# Side-chain replacements in a minibinder against a GYD domain-containing protein

The target is a GYD domain-containing protein from Rhodospirillales.

Target sequence: MRYILLGKLDPEWAGRQRERVSAAREKAKELGIEIQAVYYTHGPYDFIALISASDPYVVEAFALWYLKKKFGRIEASPALDESAMADAVDRI

Starting binder, the first template: SSAPERRLESLRRDLFIFLRILLGDDDDDDGGDPLSDEELDRLARAADRAEIHRILAERGEDSPRFLRTVDRLLAAIRRAEREVAAARAAQ

Every structure here, and every gain, loss or tie in binding, is computed rather than measured.

## Leucine 73 to alanine

This mutant should bind the target less avidly than the template. Leu73, on the binder's fourth helix, rests against target Tyr57, whereas alanine makes no lasting contact. Its methyl group is probably too short to reach the ring. Leucine stays.

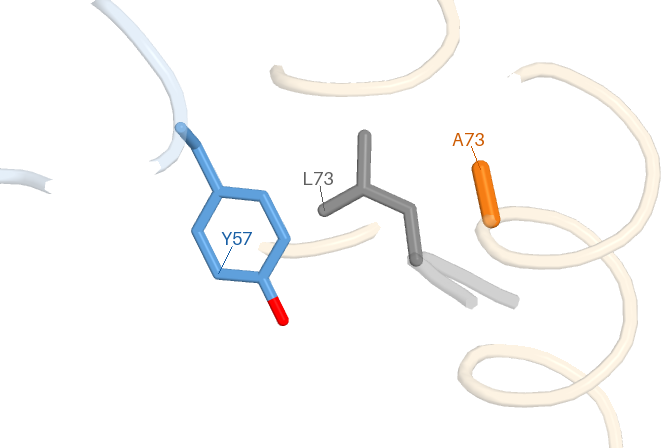
Leucine 73 to alanine beside target Tyr57, with the old side chain gray, the new one orange and target residues blue. The close-ups each come from a single predicted structure, whose polar contacts are dashed; some don't hold up in repeat predictions, and the text doesn't count them.

## Aspartate 14 to asparagine and phenylalanine 66 to tyrosine

With these replacements, predicted affinity is gained. In the binder's first helix, Asp14 puts a negative charge near target Asp55; neutral asparagine hydrogen-bonds to it instead and still touches target Tyr57. On the fourth helix, Tyr66 keeps phenylalanine's contact with target Leu64 and adds Leu67. Either relieved repulsion or broader packing could be responsible. Both replacements enter the template.

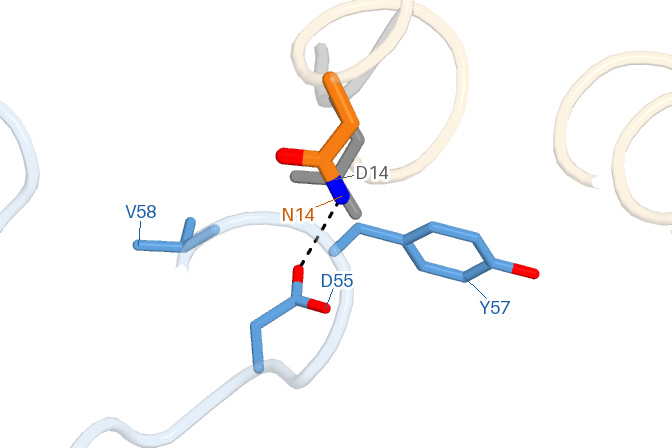
Aspartate 14 to asparagine, with target Asp55, Tyr57 and Val58.

## Leucine 11 to glycine and arginine 65 to histidine

What this pair produces is much weaker predicted binding. Glycine gives up binder Leu11's packing on target Tyr57 and may also loosen the first helix. Histidine loses binder Arg65's hydrogen bond to the backbone of target Ile74 and only grazes Leu67. The blame cannot be divided, and neither replacement is kept.

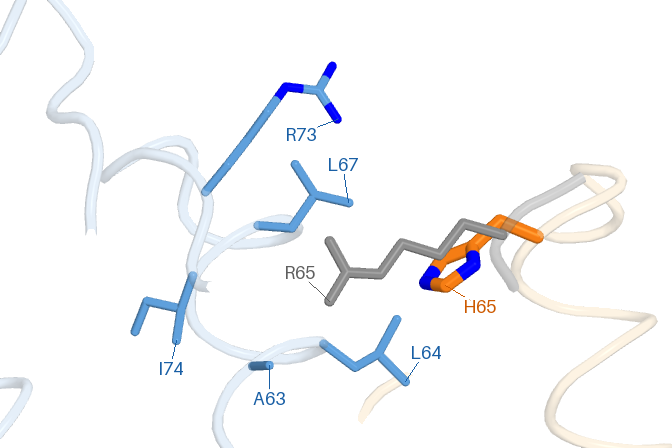
Arginine 65 to histidine, with target Ala63, Leu64, Leu67, Arg73 and Ile74.

## Asparagine 14 to isoleucine

Note that this replacement improves predicted affinity. Isoleucine gives up the hydrogen bond to target Asp55 but packs against Asp55, Tyr57 and Val58, while binder Arg7 gains a salt bridge to Asp55. A branched hydrocarbon seems to suit this partly nonpolar patch, with the charge answered by a neighbour. Ile14 joins the template.

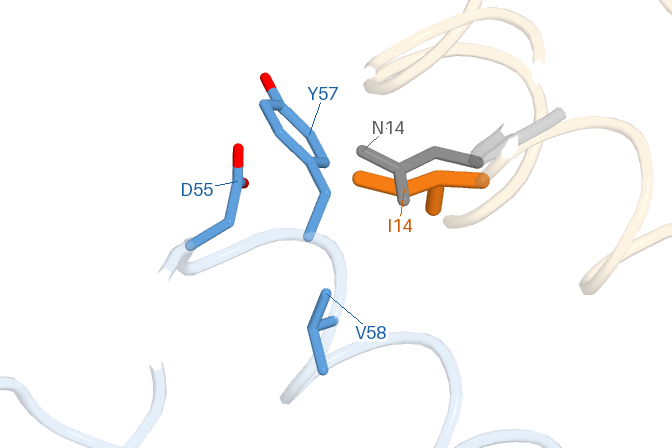
Asparagine 14 to isoleucine, with target Asp55, Tyr57 and Val58.

## Threonine 69 to alanine

In this binder, the replacement boosts modelled binding. Thr69, on the fourth helix, only brushes target Glu60 and Leu64, yet the smaller alanine packs against them. Binder Arg65 also gains a salt bridge to Glu60. Removing a branched side chain may let the helix settle closer. Ala69 is carried forward.

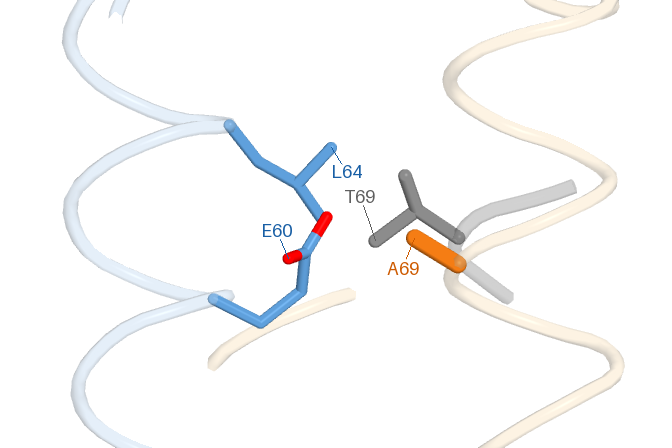
Threonine 69 to alanine, with target Glu60 and Leu64.

## Alanine 69 to valine and leucine 73 to isoleucine

I'd call this mutant a heavy loser for predicted binding. Binder Val69 touches target Glu60 but no longer Leu64, while Ile73 still meets target Tyr57. Binder Arg65 loses its bridge to Glu60, and Tyr66 its contact with target Leu67. Both new residues branch next to the backbone, which may disturb how the helix sits. The template stands.

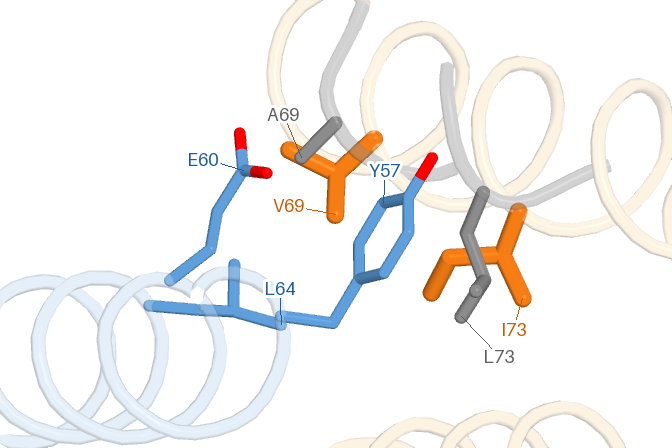
Alanine 69 to valine and leucine 73 to isoleucine, with target Tyr57, Glu60 and Leu64.

## Leucine 73 to arginine

This mutant should bind far less avidly than the template. Arginine keeps leucine's contact with target Tyr57 and adds a salt bridge to Glu60. On the binder's first helix, however, Arg7 loses its bridge to target Asp55, and Ile14 comes away from Asp55 and Val58. Accommodating the long, charged side chain apparently costs more than it earns. Leucine remains.

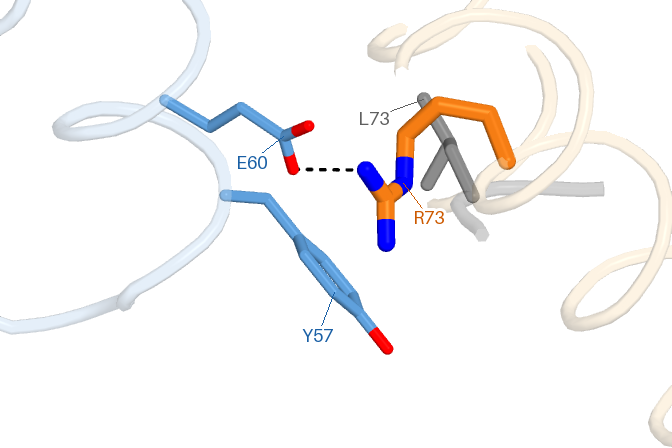
Leucine 73 to arginine, with target Tyr57 and Glu60.

## Isoleucine 17 to valine and tyrosine 66 to glutamine

As a result of these replacements, predicted affinity is lost. Binder Ile17, in the first helix, lies against target Leu31, which valine hardly reaches. Glutamine trades binder Tyr66's packing on target Leu64 and Leu67 for a faint touch on Leu64. Both changes remove nonpolar surface, a plausible cause, and both are dropped.

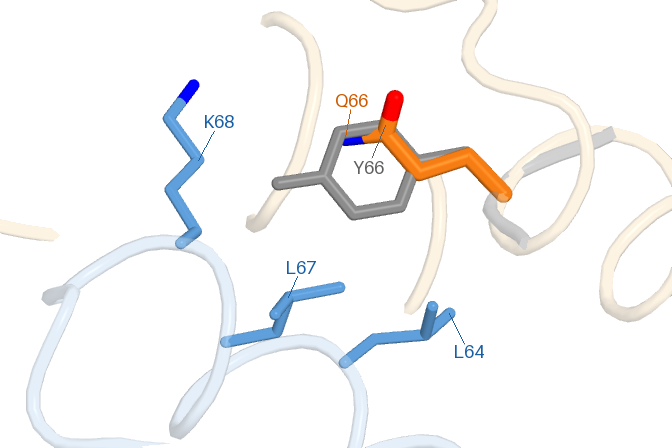
Tyrosine 66 to glutamine, with target Leu64, Leu67 and Lys68.

## Isoleucine 14 to asparagine and glutamate 61 to glutamine

What this pair produces is essentially unaltered predicted binding. Binder Asn14 recovers its hydrogen bond to target Asp55 but leaves Val58. In a binder loop, glutamine gives up Glu61's salt bridge to target Lys68. Since isoleucine beat asparagine earlier, something may be compensating, perhaps binder Leu22's new backbone hydrogen bond to Lys68. The template is unchanged.

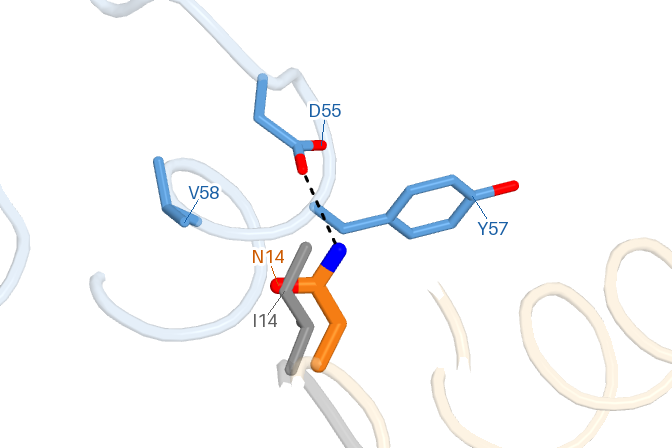
Isoleucine 14 to asparagine, with target Asp55, Tyr57 and Val58.

## Leucine 11 to methionine

Note that this replacement leaves predicted affinity about as it is. Binder Leu11 packs on target Tyr57, while the flexible methionine only skims it. Snug packing from this position therefore seems dispensable, at least when a sizeable nonpolar side chain remains. Leucine is retained.

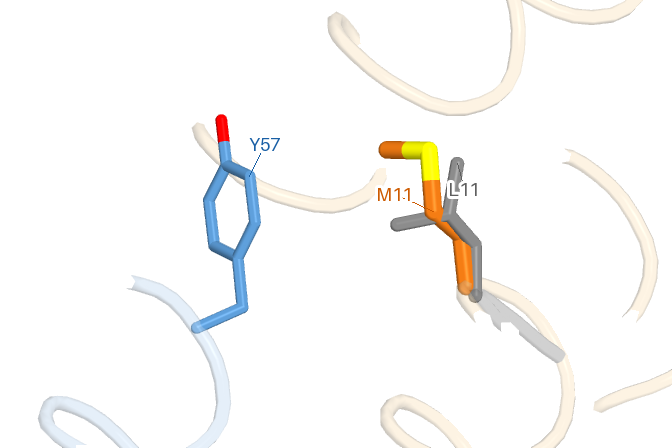
Leucine 11 to methionine, with target Tyr57.

## Phenylalanine 18 to tryptophan and isoleucine 21 to leucine

In this binder, these first-helix replacements sharply reduce modelled binding. Tryptophan keeps Phe18's contacts with target Glu60, Ala61 and Leu64, and adds packing and a backbone hydrogen bond at Tyr57. Leucine keeps Ile21's contacts with target Ala61 and Trp65 but misses Lys68. Binder Ile17 and Ala69 also lose contacts, so the larger ring may wedge the surfaces apart, though leucine could contribute. Neither is adopted.

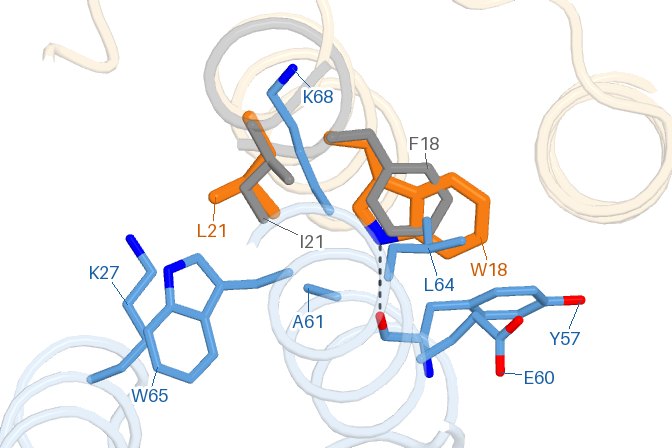
Phenylalanine 18 to tryptophan and isoleucine 21 to leucine, with target Lys27, Tyr57, Glu60, Ala61, Leu64, Trp65 and Lys68.

## Isoleucine 17 to alanine

I'd call this replacement neutral for predicted binding. Alanine all but abandons binder Ile17's contact with target Leu31, so that contact appears to matter little. This also makes Gln66 the likelier culprit in the earlier mutant with Val17. The template keeps isoleucine.

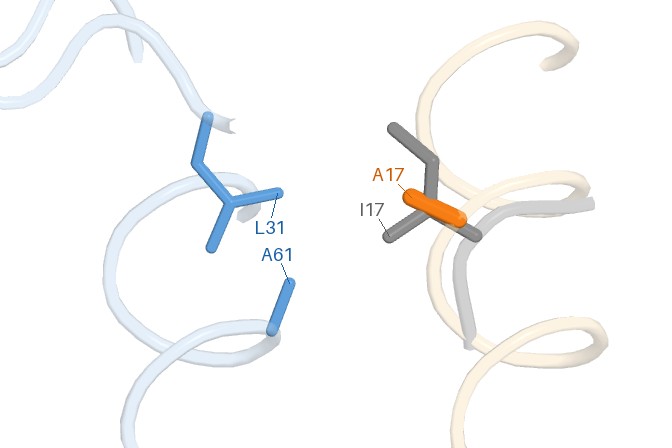
Isoleucine 17 to alanine, with target Leu31 and Ala61.

## Arginine 72 to lysine and leucine 73 to phenylalanine

This mutant should bind much less avidly than the template. Binder Lys72 preserves the salt bridge to target Glu60, and Phe73 still packs on target Tyr57. Yet binder Tyr66 loses target Leu67, and Ala69 loses Glu60. The bulkier ring may displace the fourth helix, although these contacts do not fully explain so large a drop. Both replacements are discarded.

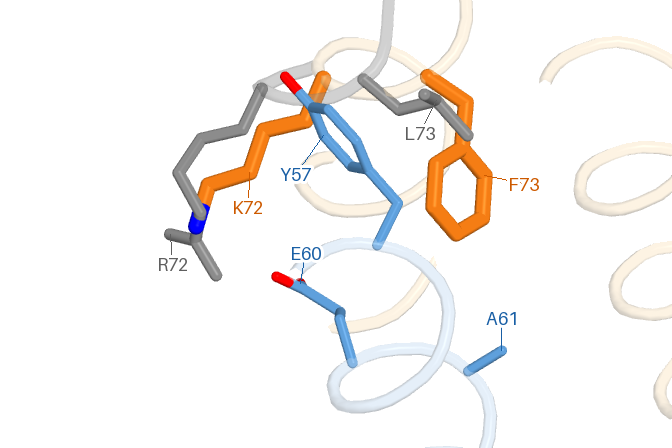
Arginine 72 to lysine and leucine 73 to phenylalanine, with target Tyr57, Glu60 and Ala61.

## Phenylalanine 18 to lysine and isoleucine 21 to aspartate

With these replacements, a great deal of predicted affinity is lost. Binder Lys18 lies where phenylalanine did and forms a salt bridge with target Glu60. Binder Asp21 pairs with target Lys27 and still touches Trp65, but leaves Ala61 and Lys68. Stripping water from charges beside this largely nonpolar surface probably costs more than the bridges repay. The template stands.

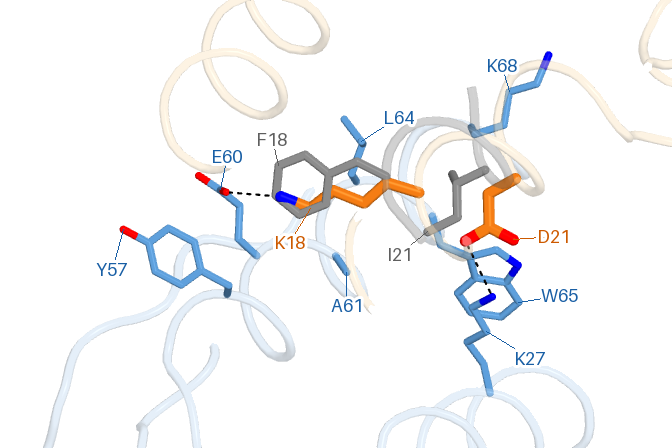
Phenylalanine 18 to lysine and isoleucine 21 to aspartate, with target Lys27, Tyr57, Glu60, Ala61, Leu64, Trp65 and Lys68.

## Aspartate 30 to glutamine

What this replacement produces is much the same predicted binding. Neither side chain at this binder loop position holds a stable contact with the target, which presumably explains why the charge matters so little. Aspartate stays.

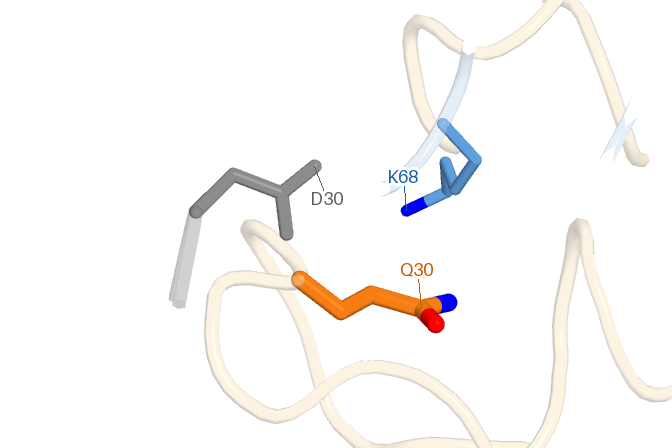
Aspartate 30 to glutamine, with target Lys68 and the old binder superimposed on the new pose.

## Isoleucine 21 to leucine and aspartate 27 to leucine

Note that this pair weakens predicted affinity. Binder Leu21 holds only target Trp65, giving up Ala61 and Lys68. In the binder's loop, Asp27 scarcely meets target Lys69, whereas leucine packs on Lys68 and Lys69 but removes a complementary charge. Both mutants containing Leu21 fare poorly, hinting that isoleucine's shape matters, although neither isolates it. The pair is set aside.

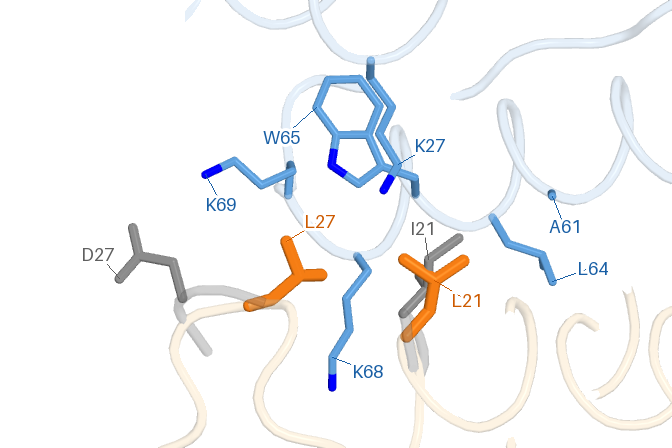
Isoleucine 21 to leucine and aspartate 27 to leucine, with target Lys27, Ala61, Leu64, Trp65, Lys68 and Lys69.

## Arginine 65 to leucine and arginine 72 to glutamine

In this binder, these replacements do not appreciably alter modelled binding. The salt bridges from the binder's arginines to target Glu60 disappear. Binder Leu65 keeps the contact with target Leu67 and adds Arg73, while Gln72 just brushes target Tyr57. Binder Ile21 and Leu22 also gain target Leu64, so packing may offset the lost charge pairs. The template keeps its arginines.

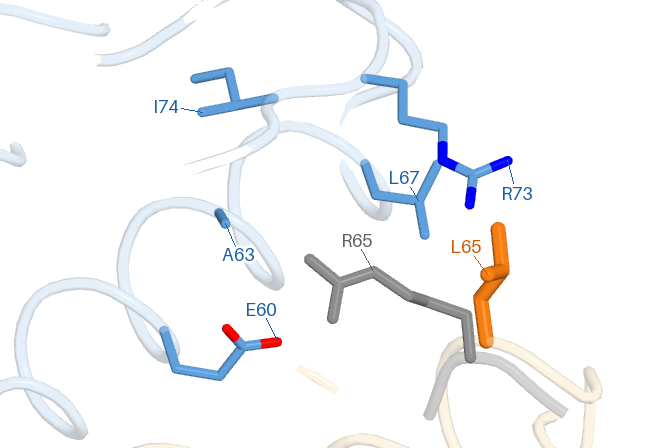
Arginine 65 to leucine, with target Glu60, Ala63, Leu67, Arg73 and Ile74.

## The resulting binder and what the target wants

The best design carries aspartate 14 to isoleucine, phenylalanine 66 to tyrosine and threonine 69 to alanine. It is predicted to bind far better than the starting binder, with a confidently modelled interface.

Final sequence: SSAPERRLESLRRILFIFLRILLGDDDDDDGGDPLSDEELDRLARAADRAEIHRILAERGEDSPRYLRAVDRLLAAIRRAEREVAAARAAQ

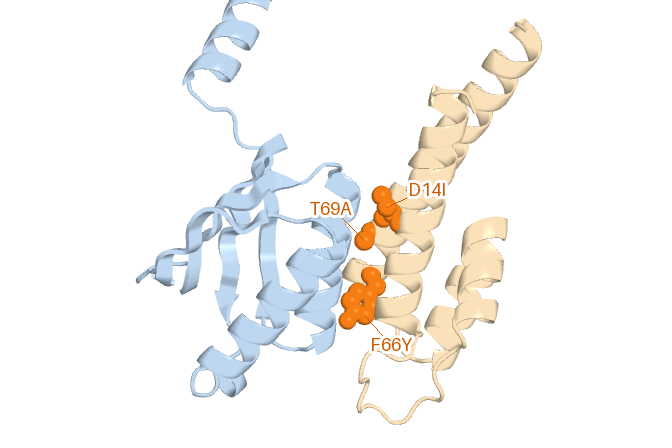
The final complex, with the target pale blue, the binder pale orange and side chains that differ from the start as orange spheres.

The predictions favor close nonpolar packing along the target helix bearing Tyr57, Ala61, Leu64, Trp65 and Leu67. On the binder's first helix, they favor isoleucine at 14, against target Tyr57 and Val58, with Phe18 and Ile21 retained around target Ala61. On the fourth, they favor an aromatic residue at 66 over target Leu64 and Leu67, a small alanine at 69, and leucine at 73 against target Tyr57. The evidence at 18, 21 and 66 comes only from paired replacements.

Binder positions 17 and 30 look tolerant, and 11 accepts methionine. The salt bridges from binder Glu61, Arg65 and Arg72 appear replaceable when other contacts compensate. The predictions argue against a negative charge beside target Asp55, charged residues at binder positions 18, 21 and 73, and extra bulk at 18, 69 or 73, even when a new salt bridge or hydrogen bond comes with the change.